Biochemist: The target is a carrier domain-containing protein from Streptomyces: MLNARESIEAEIVRLVQGAGGDAPALSLTTDLVGLGLTSLMFAELLIGMEMELGVDPFQGETSIVEMRTVGDLVTAYDDALAAASARA

The starting antibody Fv, numbered sequentially along each chain, is: VH: QVQLVQSGAEVKKPGSSVKVSCKASGGSLRNYAISWVRQAPGQGLEYLGEVVPRFGLTNYNKKFKGRVTITADKSTSTAYMELSSLRSEDTAVYYCARTINPRGVKEYDFDYWGQGTMVTVSS VL: DVVMTQSPLSLPVTLGQPASISCRSSQSLVNSNGINYLNWFQQRPGQSPRRLIYKASNRDSGVPDRFSGSGSGTDFTLKISRVEAEDVGVYYCMQGLYNPPTFGQGTKLEIK

Co-folded model of the target and the binder:
Amino acid sequence: MLNARESIEAEIVRLVQGAGGDAPALSLTTDLVGLGLTSLMFAELLIGMEMELGVDPFQGETSIVEMRTVGDLVTAYDDALAAASARA
Amino acid sequence: QVQLVQSGAEVKKPGSSVKVSCKASGGSLRNYAISWVRQAPGQGLEYLGEVVPRFGLTNYNKKFKGRVTITADKSTSTAYMELSSLRSEDTAVYYCARTINPRGVKEYDFDYWGQGTMVTVSS
Amino acid sequence: DVVMTQSPLSLPVTLGQPASISCRSSQSLVNSNGINYLNWFQQRPGQSPRRLIYKASNRDSGVPDRFSGSGSGTDFTLKISRVEAEDVGVYYCMQGLYNPPTFGQGTKLEIK
């Protein structure tokens, strides 16, 4: 089973390659703006992560526009997964 | 049935701003984008930008970056387009249009359109 | 930006006769998944645009079967097998793959 980081990075690679780009080299410090994802591609990323991981960190007042790096996304999903486990 | 209803016509002076609303109703609207496209009199269609209301994500045609601001209020299912520093060549009908966010590679498809909002810029 | 070029720009047609509109893209509109991101819109006089064809060849709901789309890569065609009076208007192709999406200049269909 992939952890949140592995799932997020894999989906980013899939989206960039599906749009005709080369597979990006990703790290937790990689700037999301620099990946060239359109708003629709970012929405697809978030929908895909919700389906794969079973949580949506952005369903409330937290916004994706607050996220700067891949690491920010990983933290948001890790926190949502931890919160979901605590309620179970 | 999805329906996009826009605010009414506006007459503006050069240098001012205009804000047009687009309210989406009907159907399932969880995963969609609202795009803005304009048409000057007797001319073709030109994309301005979009917002994904669920996430607040925006994208702009770089031709208009700095003058166009697109926002959404997901609680009212309403998107807004504001165009600043208006010029006479901004006279056009402004349309909102929907794109459903399908699984896979993203594309622009504009499956439903608003009725249009005439914006006239005259001195 | 991807340039979309339509031909002809003016298309007078006799009722009941076929019509054909060409659209050419400055870049290929097929990506790695084999899908062509080319849409066709109809704008009747005084109305908003209406989607007719999506992904090059799929008719939208409620579009009569006399409309068909074809083509791949950079060259696309909209055909109307038998033109009716209600088909008067301007037809636009649009590429939906690259940001920003871009439209052809439009083809004005008129009954002669």

Structural biologist: Every structure and every verdict on binding here comes from prediction, not measurement.

Biochemist: What happens when heavy-chain Leu57 goes to Phe?

Structural biologist: The mutation is predicted to be harmful. In the starting design, this CDR-H2 leucine nestles against the target's Ser39, Phe42, Ala43 and Ile64. The variant cannot be placed reliably, so it is only an inference that the ring is too bulky for that patch.

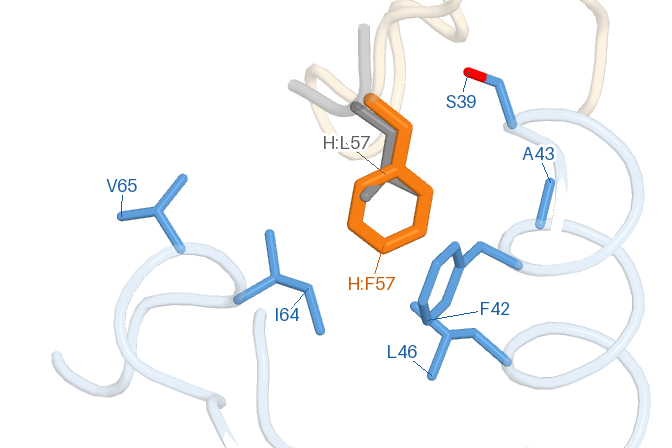
Heavy-chain Leu57 to Phe, with the old side chain gray, the new one orange, and target residues including Phe42 and Ile64 blue. These views use one predicted model apiece and draw its polar contacts as dashes; only those that persist from model to model count as bonds in the text.

Biochemist: And heavy-chain Asn59 to Tyr?

Structural biologist: That is predicted to destabilize the complex. The asparagine, also in CDR-H2, only grazes target Ser39. With no dependable model of the tyrosine's contacts, the cause is unclear.

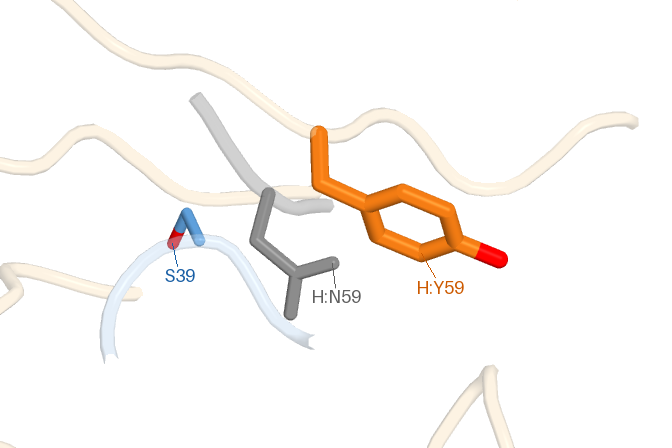
Heavy-chain Asn59 to Tyr, beside target Ser39.

Biochemist: How does heavy-chain Gly56 to Arg fare?

Structural biologist: It is predicted to be neutral, so the starting design stays. This CDR-H2 glycine lies at the fringe of the interface, just brushing target Val65. Where the arginine would settle is uncertain.

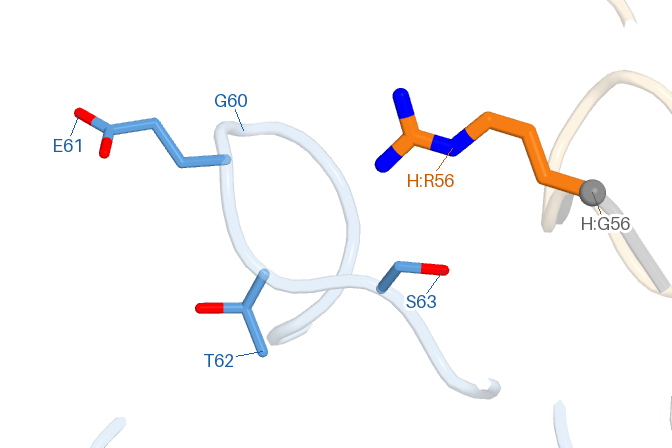
Heavy-chain Gly56 to Arg, with target Gly60, Glu61, Thr62 and Ser63.

Biochemist: What about heavy-chain Tyr108 to His, in CDR-H3?

Structural biologist: Histidine is predicted to be tolerated, but brings no gain and is not kept. Either ring rests against target Leu40, although heavy-chain Glu50 loses its own contact with that leucine in the variant. A smaller ring seems sufficient here.

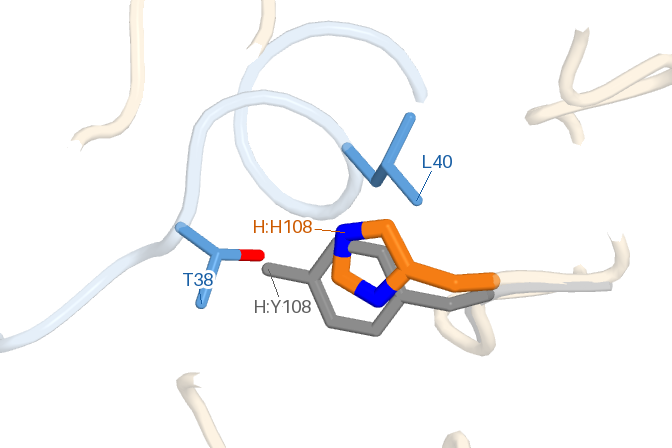
Heavy-chain Tyr108 to His, near target Thr38 and Leu40.

Biochemist: Suppose heavy-chain Phe55 goes to Ile.

Structural biologist: The change is predicted to be deleterious. The CDR-H2 phenylalanine covers Ala43, Leu46 and Ile47 on a target helix. Isoleucine is also hydrophobic but may cover that surface less well than a broad ring, though the variant's placement is too uncertain to tell.

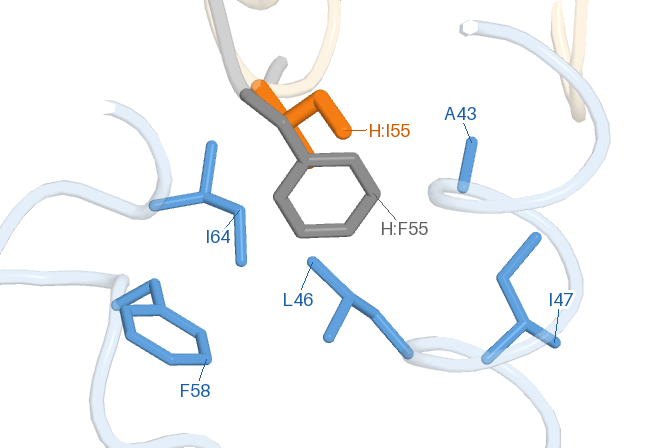
Heavy-chain Phe55 to Ile, with target Ala43, Leu46 and Ile47.

Biochemist: What does heavy-chain Leu57 to Arg do?

Structural biologist: It is predicted to be damaging. No trustworthy arrangement of the complex emerges, but a long, charged side chain is plausibly a poor match for the nonpolar patch that leucine occupies around target Phe42, Ala43 and Ile64.

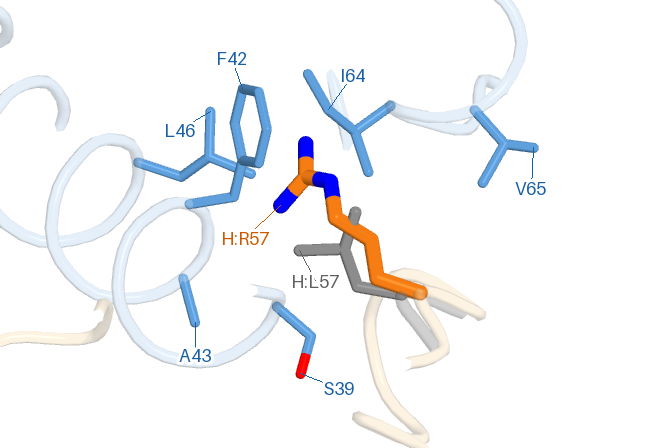
Heavy-chain Leu57 to Arg, overlaid on the earlier design's pose, with target Phe42, Ala43 and Ile64.

Biochemist: And heavy-chain Leu57 to Ile?

Structural biologist: This too is predicted to destabilize the complex, leaving the start as the best design so far. Isoleucine matches leucine in size but branches closer to the backbone. Shape may therefore matter against target Phe42 and Ile64, although the new contacts cannot be assigned.

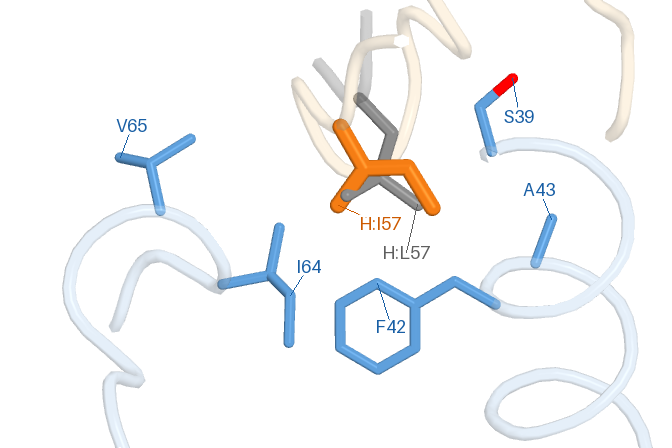
Heavy-chain Leu57 to Ile, among target Ser39, Phe42, Ala43 and Ile64.

Biochemist: How about heavy-chain Lys106 to Ser?

Structural biologist: Serine is predicted to be beneficial, and it is carried forward. The CDR-H3 lysine leans on target Met41. Serine keeps that contact and adds hydrogen bonds to target Glu44 through both its backbone and its hydroxyl. Lysine might look like the natural partner for a glutamate, but the short side chain apparently suits the geometry better.

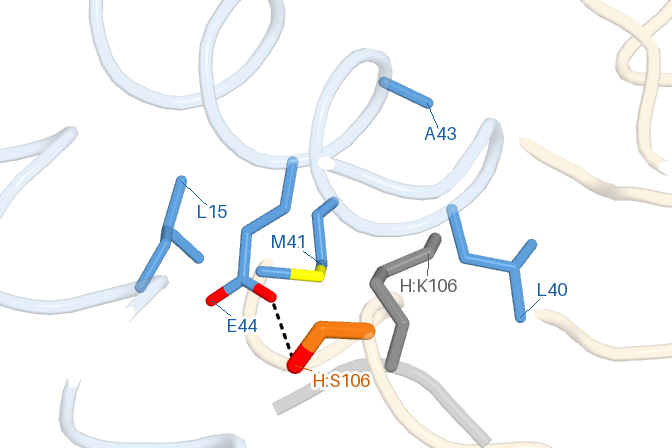
Heavy-chain Lys106 to Ser, with target Leu40, Met41 and Glu44.

Biochemist: On that design, what comes of heavy-chain Asn101 to Ile?

Structural biologist: It is predicted to stabilize the complex, and joins heavy-chain Ser106 in the best design so far. The CDR-H3 asparagine has no consistent partner on the target, whereas isoleucine fits against the target's Ala43, Glu44 and Ile47. Heavy-chain Ser106 also gains a hydrogen bond to the backbone of target Met41. The benefit probably comes from burying more of the helix's nonpolar face.

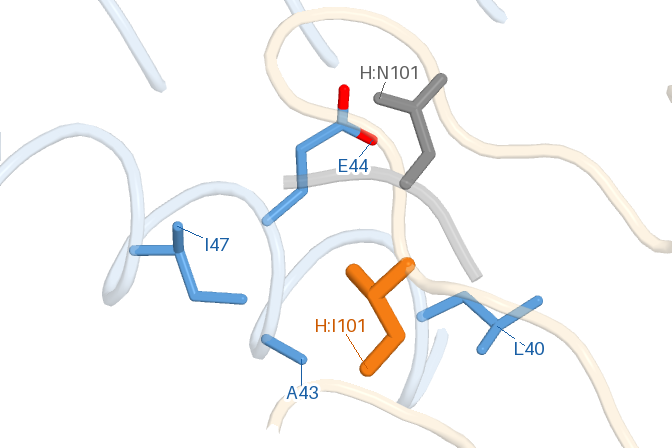
Heavy-chain Asn101 to Ile, with target Leu40, Ala43, Glu44 and Ile47.

Biochemist: With both in place, how does heavy-chain Leu57 to Ile compare?

Structural biologist: It is again predicted to be harmful. Isoleucine reaches the same target residues as leucine, Ser39, Phe42, Ala43 and Ile64, and heavy-chain Arg30 even gains a salt bridge to target Asp56. The contacts do not explain the result; a subtler difference in fit may.

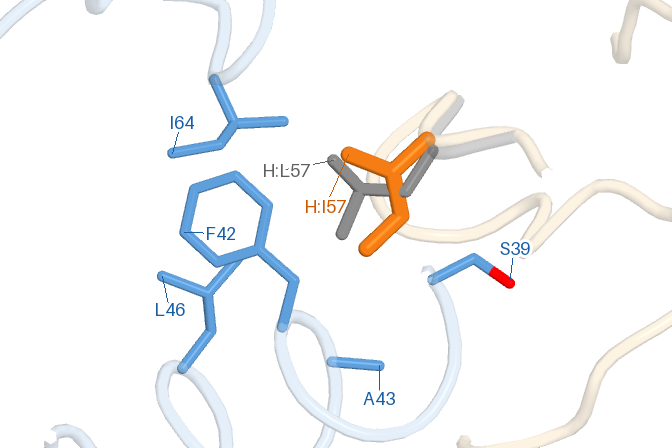
Heavy-chain Leu57 to Ile, with target Phe42, Ala43, Leu46 and Ile64.

Biochemist: What if heavy-chain Asn31 to Gln, Phe55 to Met and Ser106 to Leu come together?

Structural biologist: The combination is predicted to be severely damaging. Beforehand, Asn31 in CDR-H1 touches target Ile47, the phenylalanine covers the hydrophobic helix face, and the serine hydrogen-bonds to target Glu44 and the Met41 backbone. Methionine lacks the ring and leucine the hydroxyl, but the design has no reliable bound structure, and no single mutation can be blamed.

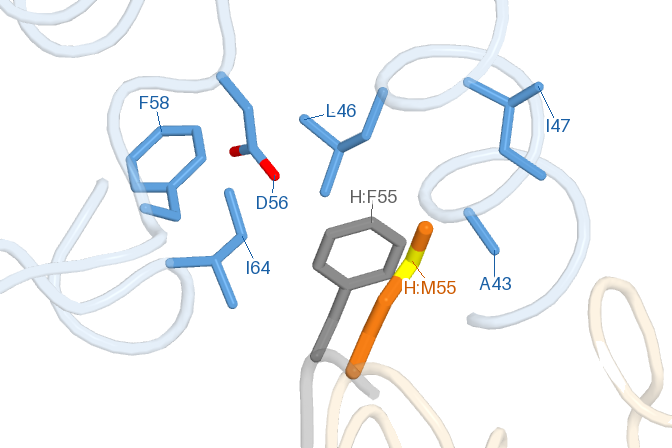
Heavy-chain Phe55 to Met, with target Leu46, Ile47 and Phe58.

Biochemist: And heavy-chain Val52 to Leu, Arg54 to Lys and Asn59 to Ile, all in CDR-H2?

Structural biologist: Together they are predicted to destabilize the complex greatly. The valine sits against target Ser39 and Ala43, the arginine forms salt bridges with target Glu50 and Asp56, and the asparagine skims target Ser39. Leucine might crowd the helix, and lysine keeps the charge with less reach. Those remain guesses, since the new contacts are uncertain and the effects cannot be separated.

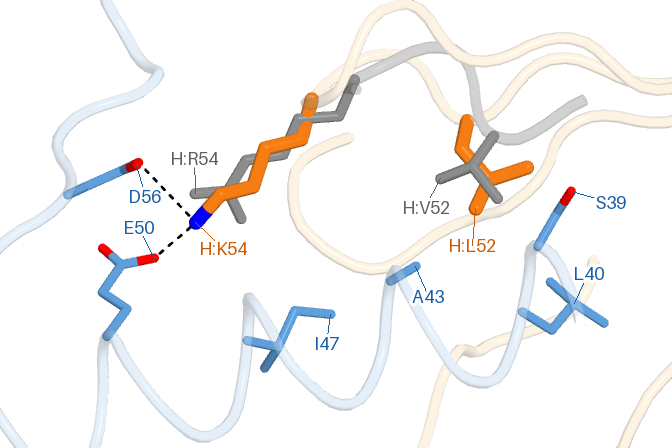
Heavy-chain Arg54 to Lys and Val52 to Leu, with target Ser39, Ala43, Glu50 and Asp56.

Biochemist: What is the effect of heavy-chain Val105 to Asn?

Structural biologist: It is predicted to be harmless, with no advantage, so valine stays. This CDR-H3 position goes from scarcely meeting target Glu44 to making a backbone hydrogen bond with it. An extra hydrogen bond need not improve a design, perhaps because its partners must give up bonds to water.

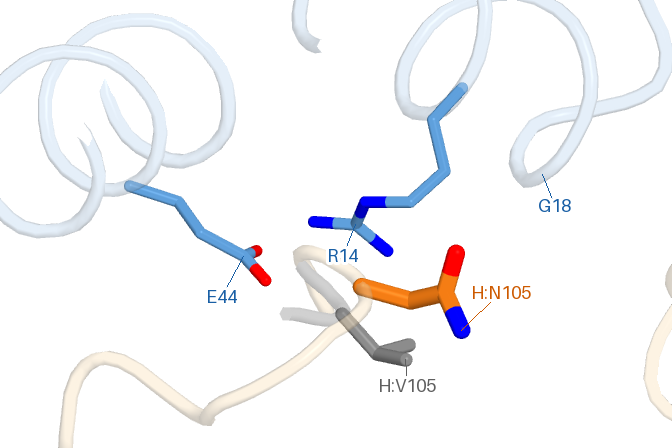
Heavy-chain Val105 to Asn, near target Arg14, Gly18 and Glu44.

Biochemist: How does heavy-chain Leu57 to Lys turn out?

Structural biologist: Lysine is predicted to be strongly deleterious. It still lies against target Ser39 and Phe42 but loses leucine's contacts with target Ala43 and Ile64. Taken with phenylalanine, arginine and isoleucine, this suggests a patch that favors both leucine's nonpolar character and its particular shape.

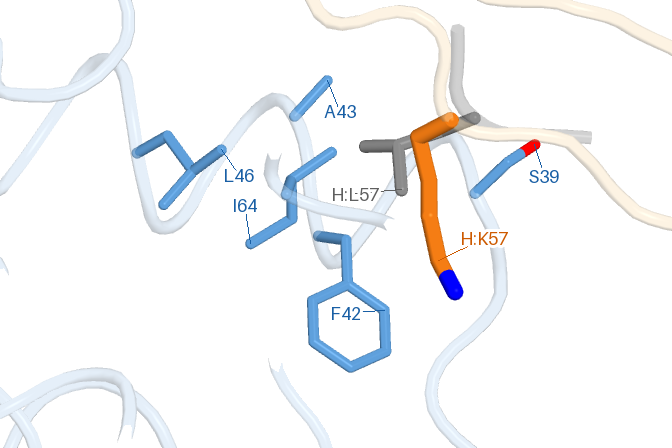
Heavy-chain Leu57 to Lys, with target Ser39, Phe42, Ala43 and Ile64.

Biochemist: What about heavy-chain Thr58 to His, Pro102 to Gln and Glu107 to Lys in one design?

Structural biologist: The set is predicted to be advantageous, and all three are carried forward. Before and after, these positions make only glancing contact: 58 in CDR-H2 with target Ser39, and 102 and 107 in CDR-H3 with target Glu44 and Leu40, respectively.

The differences lie elsewhere. Heavy-chain Arg103 now presses against target Gly48 and Glu52. Meanwhile heavy-chain Ile101 leaves target Glu44, and heavy-chain Ser106 loses its contact with target Leu40 and its hydrogen bond to the Met41 backbone. CDR-H3 may be settling differently, but no one mutation can take the credit.

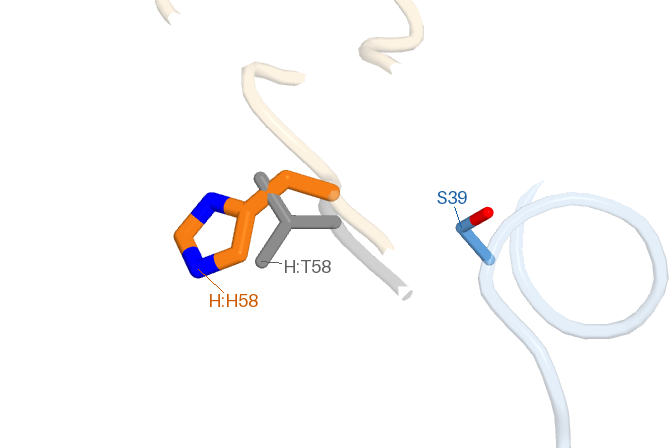
Heavy-chain Thr58 to His, beside target Ser39.

Biochemist: What does light-chain Asn99 to Asp do to that design?

Structural biologist: It is predicted to be neutral and is not kept. Either residue at this CDR-L3 position touches target Thr38. Heavy-chain Ile101 and Ser106 gain packing against target Glu44, while the serine loses its hydrogen bond there and heavy-chain Arg103 loses packing against target Glu52. These shifts may roughly cancel.

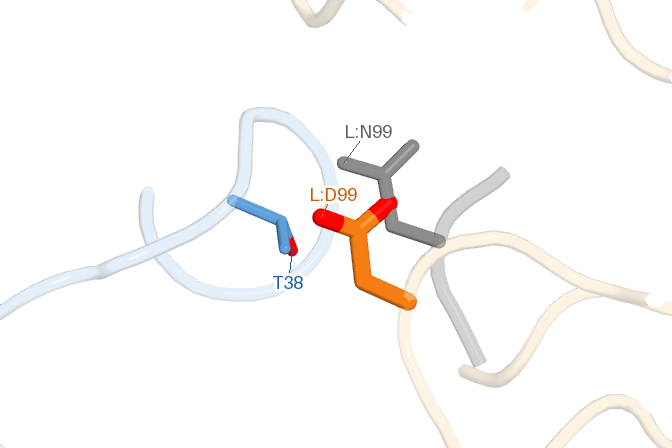
Light-chain Asn99 to Asp, beside target Thr38.

Biochemist: And heavy-chain Phe55 to Tyr, Arg103 to Ser and Lys107 to Gln?

Structural biologist: That combination is predicted to be very harmful. Tyrosine keeps the ring's contacts with target Ala43, Leu46 and Phe58 and adds Ile47, position 107 still hardly reaches target Leu40, and heavy-chain Ile101 regains target Glu44. Serine, however, gives up the arginine's salt bridges to target Glu11 and Glu52 and its packing against Gly48 and Glu52, leaving only faint contacts. That loss is a plausible cause, although the other mutations could contribute.

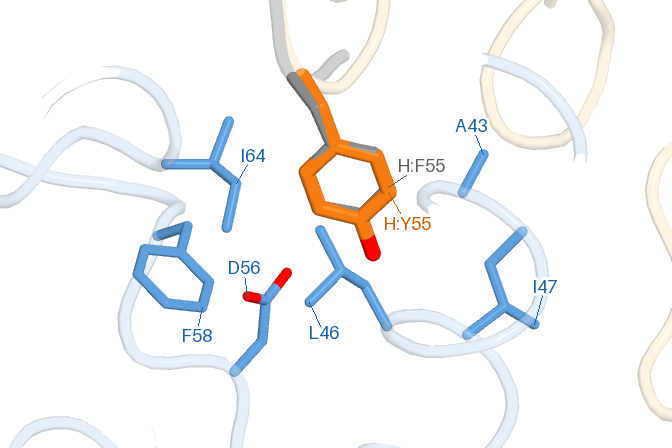
Heavy-chain Phe55 to Tyr, with target Ala43, Leu46, Ile47 and Phe58.

Biochemist: What happens with heavy-chain Ile101 to His?

Structural biologist: Histidine is predicted to destabilize the complex markedly. It meets the same target residues as isoleucine, Leu40, Ala43 and Ile47, but heavy-chain Gly104 loses its backbone hydrogen bond to target Glu44. Since asparagine also ranks below isoleucine, this surface seems to prefer a nonpolar side chain, and the ring may also disturb the loop.

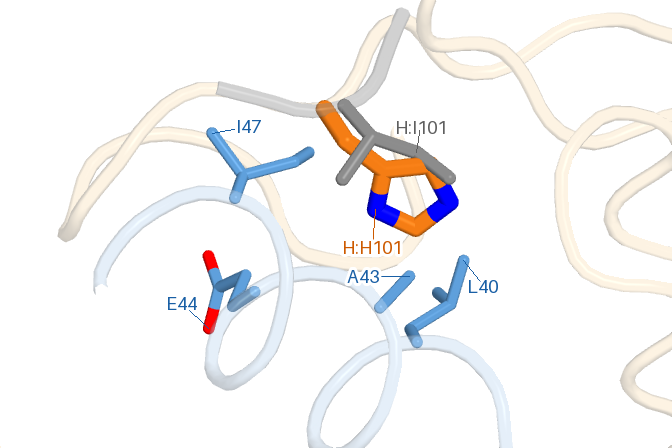
Heavy-chain Ile101 to His, with target Leu40, Ala43, Glu44 and Ile47.

Biochemist: Which design is best overall?

Structural biologist: It is the one carrying heavy-chain Lys106 to Ser, Asn101 to Ile, Thr58 to His, Pro102 to Gln and Glu107 to Lys. Together these are predicted to be highly beneficial relative to the start, with moderate confidence in the modelled interface. Its sequence is: VH: QVQLVQSGAEVKKPGSSVKVSCKASGGSLRNYAISWVRQAPGQGLEYLGEVVPRFGLHNYNKKFKGRVTITADKSTSTAYMELSSLRSEDTAVYYCARTIIQRGVSKYDFDYWGQGTMVTVSS VL: DVVMTQSPLSLPVTLGQPASISCRSSQSLVNSNGINYLNWFQQRPGQSPRRLIYKASNRDSGVPDRFSGSGSGTDFTLKISRVEAEDVGVYYCMQGLYNPPTFGQGTKLEIK

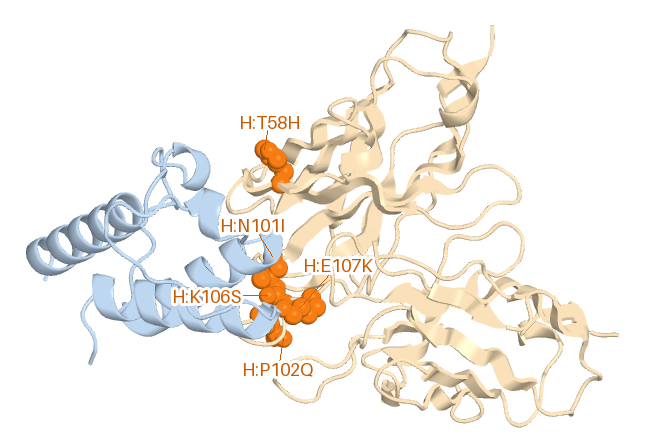
The whole final complex, with the target pale blue, the binder pale orange, and side chains that differ from the start as orange spheres.

Biochemist: So what does this target want from a binder?

Structural biologist: The predictions favor a hydrophobic center, with heavy-chain Val52, Phe55, Leu57 and Ile101 gathered around target Ala43 and its neighbors. Of the side chains compared, they prefer phenylalanine at 55, leucine at 57 and isoleucine at 101.

Around that center they favor partners for the target's acidic residues. A small, polar heavy-chain Ser106 and the backbone of heavy-chain Gly104 hydrogen-bond to target Glu44. Heavy-chain Arg30 and Arg54 pair with target Glu50, the latter also with Asp56, and heavy-chain Arg103 pairs with target Glu11 and Glu52 despite the nearby positive charge of target Arg14. Heavy-chain Glu50 adds a hydrogen bond to target Ser39. There is latitude at heavy-chain 108, for tyrosine or histidine, and at light-chain 99, for asparagine or aspartate.

On the heavy chain, the predictions disfavor charge, extra bulk or altered branching at 57, isoleucine at 55, tyrosine at 59, polar side chains at 101, and the combined changes that replace Arg54, Arg103 or Ser106.